Scientist: How does this 67-residue minibinder sit on its target, a HAD family phosphatase from Pseudostreptobacillus hongkongensis?

The target is: MLYGIKLAIFDMDGLIFDSENLYVNTFPKIFKKYGHNLNKEQVVKTLGKNHKSVREYYTAEFPNIDFDLVNNELMTELINSSNNGNLNMKIGVIELLEYLKVKNIKLAIASSSKREMIELYTKNANIFEYFDYIISGEDIVNSKPDPEIFIKAMKYFNISPKETIIFEDSFNGIIAANKSGAFPIMIPDILVPTEEIRNLTWKVFDNLLDFINECERI

The starting design is: MTFREAVEEFERTGRLPGVTAESLILALVAWRLEAERRLAGESPAERRRIYREAPREFLAMRRELDR

Predicted structure:
Amino acid sequence: MLYGIKLAIFDMDGLIFDSENLYVNTFPKIFKKYGHNLNKEQVVKTLGKNHKSVREYYTAEFPNIDFDLVNNELMTELINSSNNGNLNMKIGVIELLEYLKVKNIKLAIASSSKREMIELYTKNANIFEYFDYIISGEDIVNSKPDPEIFIKAMKYFNISPKETIIFEDSFNGIIAANKSGAFPIMIPDILVPTEEIRNLTWKVFDNLLDFINECERI
Amino acid sequence: MTFREAVEEFERTGRLPGVTAESLILALVAWRLEAERRLAGESPAERRRIYREAPREFLAMRRELDR
């Protein structure tokens, strides 16, 4: 699978870190503190959407909510989880980063999250130094499913889409990766791929270890 | 050499003669895939070993191989 690959680009939330499960489990509790009943299914509907779309959803569904207050409280809980060692890496992350490094493949993060969060999570997990480049949602105009974030990462390295593999867990991330012309690998987290998403994806694996195992097959 | 054999040898001697970085990575992958199949019903302590401690053990050995 890695023949001719020079760059691997990683999404962060739900791919490297189990942060989307933390979000789905935490946001309802925060809403309940302020007298609002948010269920997990409603939170799941917002996964992979840009910040503007997420805000519009919650403001429409809960017109009396102070969204900035509840969102800031969520961000605080995510930061505390990272600092306290309660934000887990997904299975196979260390193995894959090491595997790609010994194959001289460049490593980048392309995440919609703020740079501060990307650096905090990766430094707390002792994986920051694996990545040759980090691009955040702050560095782009057009969020996923627009391919901009991946195209900018490839341009930084001067590496073509045909030499690039992209690891994603989200529908919008897979659409963006496909539109970039690179090779999308999906590792589903919360949302299972639809037939449409499978058709946009080079291959789907249950976890990153299964990807490594497939690379070692003839 | 299995991943657990490599850990035991490294703990005893501080060295892994004849072990490459790639072979150690693949040993870790094989061990974690097999352990994942066994984990149905395993204790919290063994789950912590597999998911949290093994990467740290691997990285200590990996640093020796970079010498």

Colleague: Every structure and binding effect we discuss is computed, not measured. The binder's second helix lays Ile25, Leu26, Val29 and Leu33 across a target patch that includes Tyr99, Val102, Leu209 and Ile212, while its third helix rests Phe58 against target Ile94 and Glu98. Binder Glu22, Arg32 and Arg62 form salt bridges with target Lys103, Glu95 and Glu98, respectively.

Scientist: Binder Pro55, in the third helix, has no lasting contact with the target. If we mutate proline 55 to glutamate, should we expect an improvement?

Colleague: Yes, a large one is predicted. Glu55 lies against target Ile94. Its methylene groups may supply useful packing, and removing proline may also steady the helix. This becomes the parent sequence, on which the next step builds.

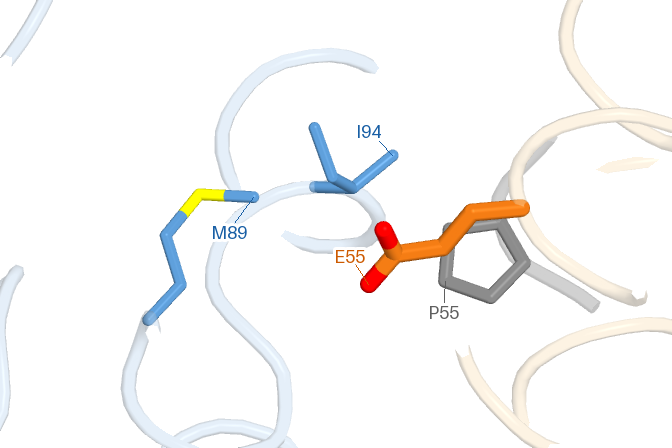
Proline 55 to glutamate near target Met89 and Ile94, with the old side chain gray, the new one orange and target residues blue. Throughout, dashed lines are the polar contacts of just the one model drawn; the description keeps to bonds found in a majority of the models.

Scientist: In the second helix, Arg32 now touches target Ile91 and Leu209 while pairing with Glu95. Should I prioritize arginine 32 to histidine?

Colleague: No, predicted binding falls sharply. The variant cannot be placed reliably on the target, so its contacts are unknown. Histidine is shorter and mostly neutral, and probably replaces neither arginine's reach nor its charge.

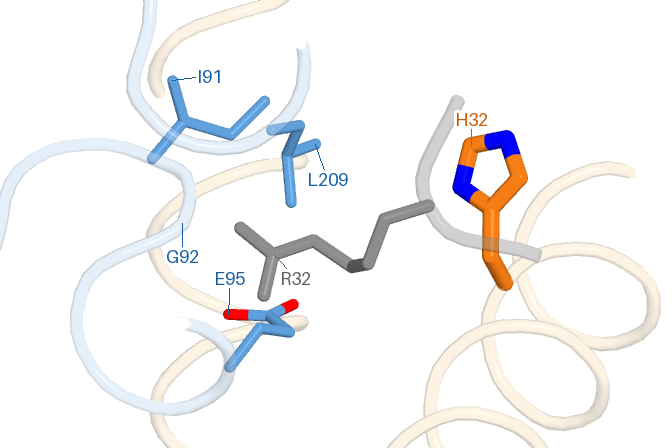
Arginine 32 to histidine, overlaid on the earlier pose, with target Ile91, Gly92, Glu95 and Leu209.

Scientist: Ile25, on the same helix, nestles against target Glu98, Tyr99 and Val102. How does isoleucine 25 to tryptophan change affinity?

Colleague: The prediction is that it lowers it. Trp25 meets target Glu95, Glu98, Tyr99 and Ile212 and hydrogen-bonds to the Glu95 backbone, but the binder shifts and its Glu22 loses the bridge to target Lys103. The ring seems too bulky for the original fit.

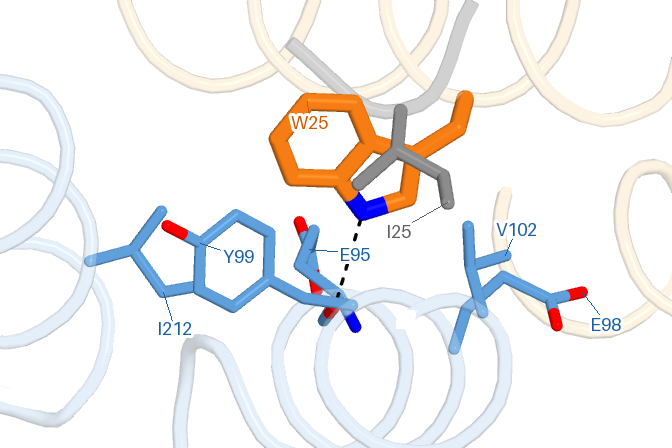
Isoleucine 25 to tryptophan among target Glu95, Glu98, Tyr99, Val102 and Ile212.

Scientist: Further along that helix, Leu33 touches target Leu209. If we introduce leucine 33 to lysine, should the binder improve?

Colleague: Yes, improvement is expected. Lys33 still touches Leu209 and adds a salt bridge to target Asp210. Lysine probably suits this boundary because its stem is nonpolar and its tip is charged. The mutation joins Glu55 in the parent sequence.

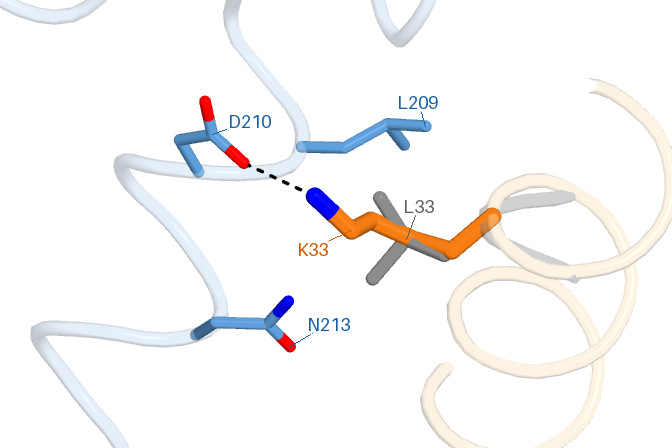
Leucine 33 to lysine beside target Leu209, Asp210 and Asn213.

Scientist: Glu53, in the binder's third helix, makes no consistent target contact. Does glutamate 53 to alanine deserve priority?

Colleague: Not particularly, as predicted binding is about the same. Alanine does not engage the target either, which likely explains it. We keep Glu53.

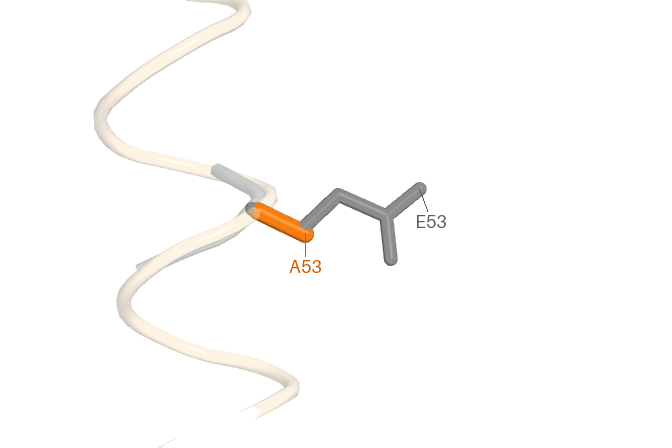
Glutamate 53 to alanine, with no target residue near enough to draw.

Scientist: Glu36, in the second helix, leans on target Ile91. What does glutamate 36 to leucine do to affinity?

Colleague: It is expected to change little. Leu36 keeps that contact, and binder Tyr51 also reaches Ile91. Glutamate's stem may already provide the packing that matters, and the parent sequence stays.

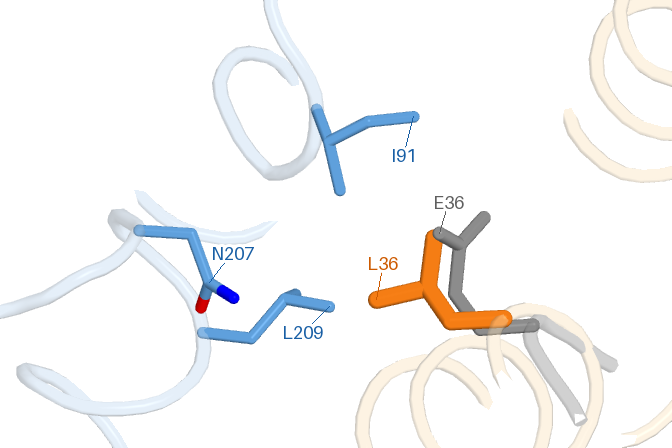
Glutamate 36 to leucine near target Ile91, Asn207 and Leu209.

Scientist: Ala21, also in the second helix, just grazes target Val102. Should we expect a gain from alanine 21 to aspartate?

Colleague: No, expect a steep decline. No dependable bound arrangement emerges, so any explanation is tentative, but crowding a carboxylate against nonpolar valine could strip away its water without offering a partner.

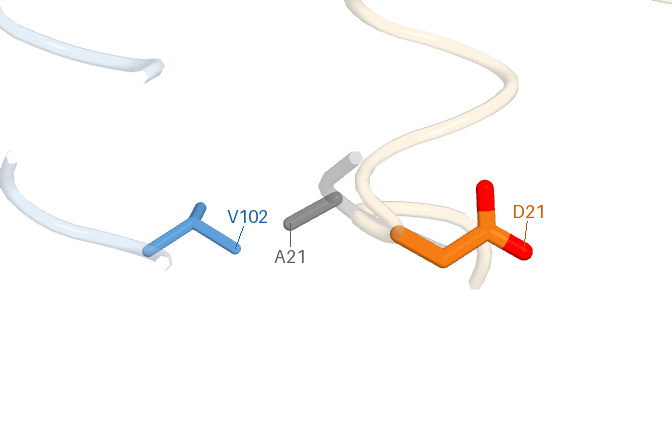
Alanine 21 to aspartate beside target Val102.

Scientist: Arg52, in the third helix, hydrogen-bonds to target Asn88 and the backbone of Gly85. Should I prioritize arginine 52 to leucine?

Colleague: There is no particular reason to, since modelled binding hardly moves. Leu52 loses those bonds and finds no stable contact, suggesting that they contribute little, perhaps because water substitutes readily. Arg52 stays.

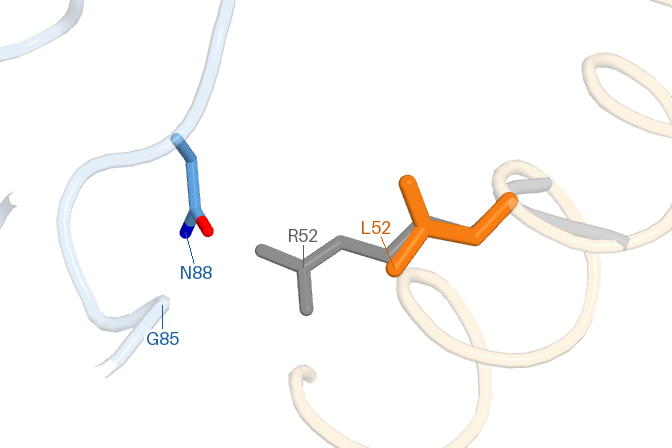
Arginine 52 to leucine with target Gly85 and Asn88.

Scientist: In the second helix, Glu22 pairs with target Lys103 but sits near the similarly charged Glu216. How does glutamate 22 to arginine affect affinity?

Colleague: Predicted affinity is roughly unchanged. Arg22 pairs with target Glu216 instead, while binder Ile25 loses target Val102 and binder Leu26 loses target Tyr99. Relief from repulsion may be offset by poorer packing. We retain Glu22.

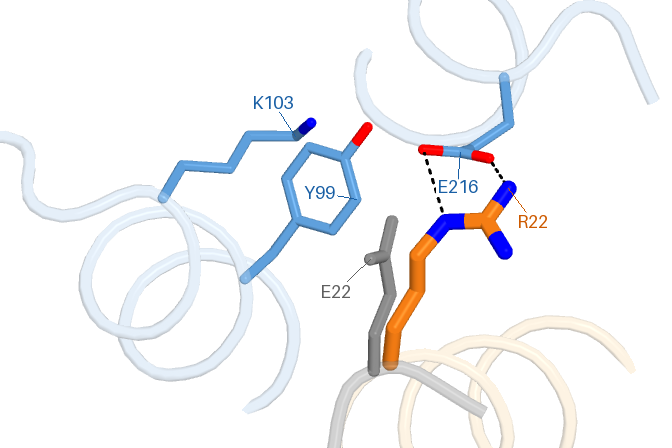
Glutamate 22 to arginine near target Tyr99, Lys103 and Glu216.

Scientist: Val29, midway along that helix, fits against target Glu95, Leu209 and Ile212. Would valine 29 to isoleucine improve the binder?

Colleague: No, a large decline is predicted. Ile29 retains only Glu95, and the binder moves, giving up its Ile25 contact with target Tyr99 and its bridge to target Lys103. New contacts elsewhere do not compensate. Apparently there is no room here for even one more carbon.

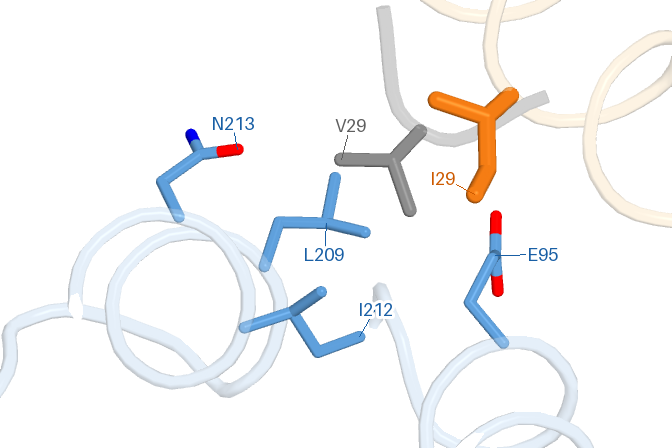
Valine 29 to isoleucine among target Glu95, Leu209, Ile212 and Asn213.

Scientist: Phe58, in the third helix, covers target Ile94 and Glu98. Is phenylalanine 58 to tryptophan worth prioritizing?

Colleague: No, computed binding is much weaker. Trp58 keeps Glu98 but loses Ile94. Some contacts form elsewhere, yet binder Arg32 leaves target Ile91 and binder Lys33 leaves target Leu209. The larger ring probably disturbs how both helices sit.

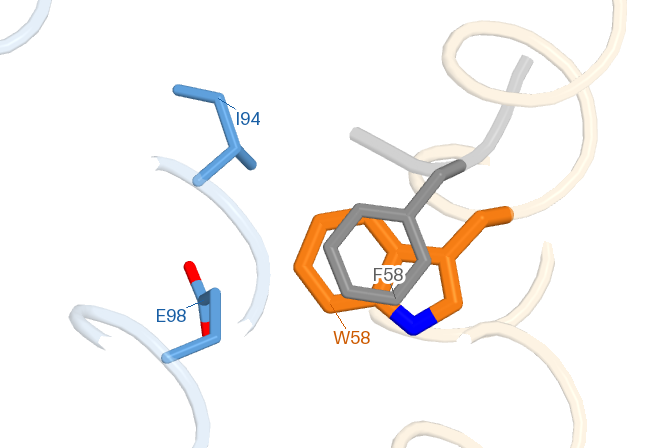
Phenylalanine 58 to tryptophan beside target Ile94 and Glu98.

Scientist: Glu55, on that same helix, rests against target Ile94. How does glutamate 55 to proline change affinity?

Colleague: It lowers predicted affinity greatly. The Ile94 contact disappears, and binder Arg32 no longer lies against target Ile91 and Leu209. This mirrors the first step and suggests that position 55 also helps seat the neighboring helix.

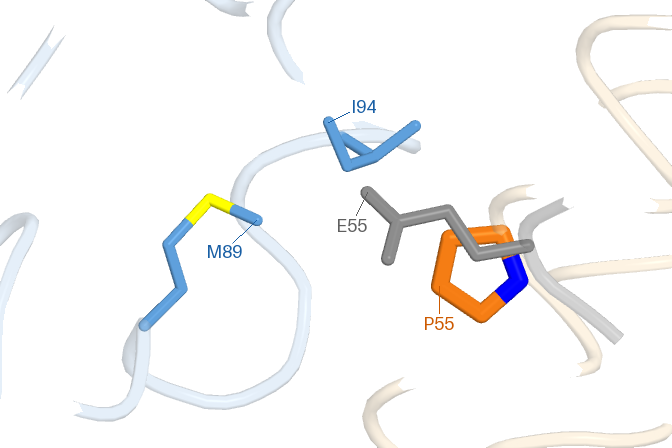
Glutamate 55 to proline near target Met89 and Ile94.

Scientist: Binder Arg52 still has its hydrogen bonds to target Gly85 and Asn88. If we introduce arginine 52 to threonine, should we expect improvement?

Colleague: No, expect no meaningful change. Threonine is polar but seems too short to reach those partners, and losing them again costs little. The parent sequence stands.

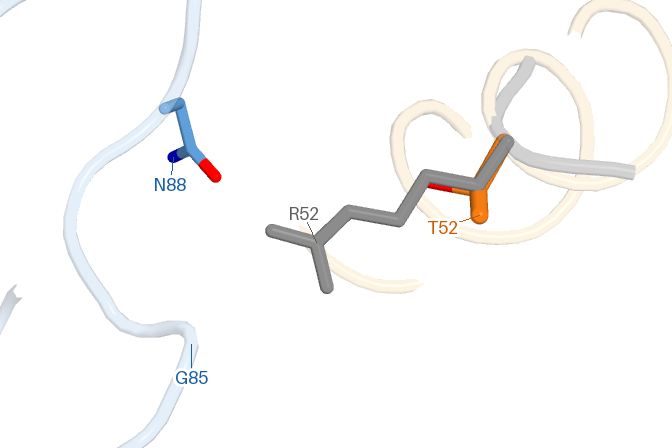
Arginine 52 to threonine with target Gly85 and Asn88.

Scientist: Leu26, in the second helix, contacts target Tyr99 and Glu216. Should leucine 26 to lysine be a priority?

Colleague: No, predicted binding drops a long way. Lys26 has no persistent partner, not even Glu216. The binder repositions, separating its Ile25 from target Tyr99 and its Glu22 from target Lys103. Leucine's nonpolar packing probably anchors this end, and a nearby acid does not guarantee a salt bridge.

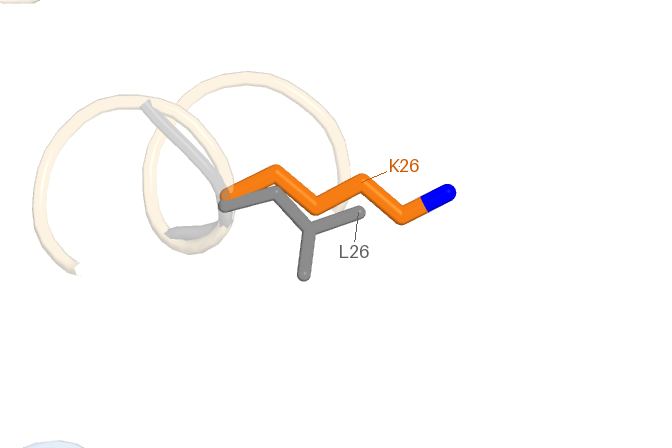
Leucine 26 to lysine, with the old binder overlaid on the new pose and no target residue near enough to draw.

Scientist: Returning to binder Arg52 and its bonds with target Gly85 and Asn88, how does arginine 52 to serine change affinity?

Colleague: It is predicted to stay about level. Serine makes no regular target contact, like leucine and threonine, so this position appears tolerant. The mutation is not carried forward.

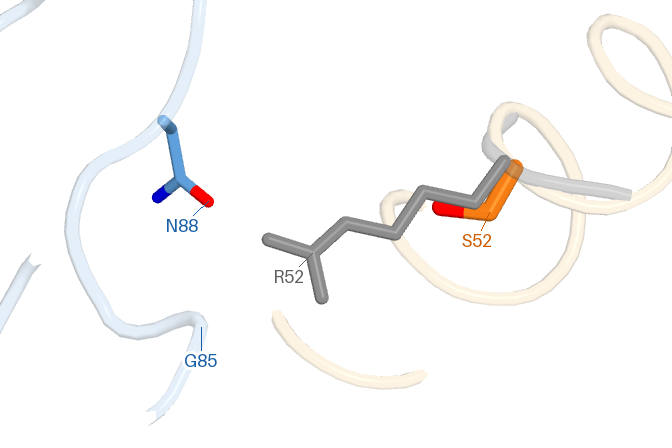
Arginine 52 to serine with target Gly85 and Asn88.

Scientist: Binder Ile25 sits against target Glu98, Tyr99 and Val102. Should we expect isoleucine 25 to valine to help?

Colleague: No, expect a decline. Val25 keeps Glu98 and Tyr99 but misses Val102. Among other changes, binder Phe58 loses target Ile94 and binder Arg62 loses its packing against target Glu98. Since tryptophan also fares worse, the site seems to prefer isoleucine's intermediate size.

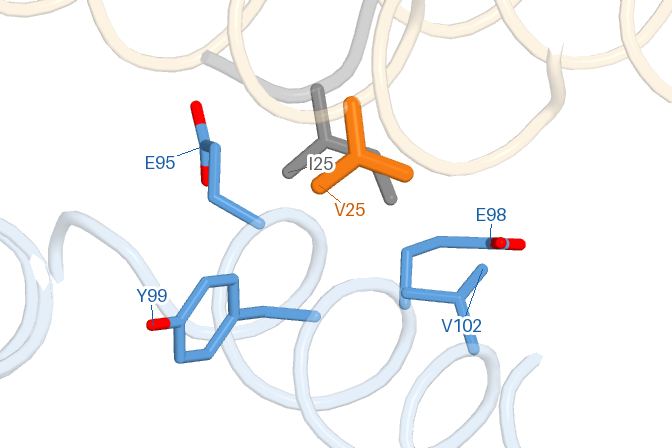
Isoleucine 25 to valine among target Glu95, Glu98, Tyr99 and Val102.

Scientist: Which design comes out best overall?

Colleague: The one combining proline 55 to glutamate with leucine 33 to lysine. It is predicted to be far better than the start, and its interface is modelled with confidence.

Its sequence is: MTFREAVEEFERTGRLPGVTAESLILALVAWRKEAERRLAGESPAERRRIYREAEREFLAMRRELDR

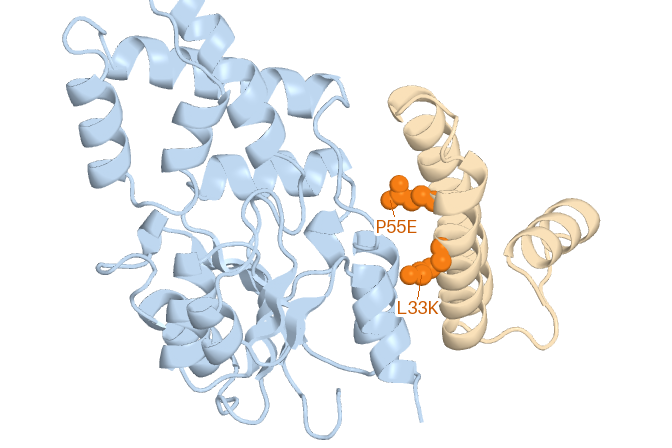
The final complex, with the target pale blue, the binder pale orange and the changed side chains, Lys33 and Glu55, as orange spheres.

Scientist: So what does this target want from a binder?

Colleague: The predictions favor a closely fitted nonpolar core: Ile25 and Leu26 around target Tyr99, Val29 against target Leu209 and Ile212, and Phe58 on target Ile94. Beside it, they favor long side chains that both pack and pair, with Arg32 reaching target Glu95 and Lys33 reaching target Asp210. At binder position 55 they strongly prefer glutamate to proline, whether for packing, helix shape or both. Positions 22, 36, 52 and 53 tolerate the substitutions tried without benefiting.

On the binder, the predictions argue against enlarging residues 25, 29 or 58, trimming Ile25, replacing Arg32 with histidine, or putting aspartate at 21 or lysine at 26, beside the target's nonpolar patch.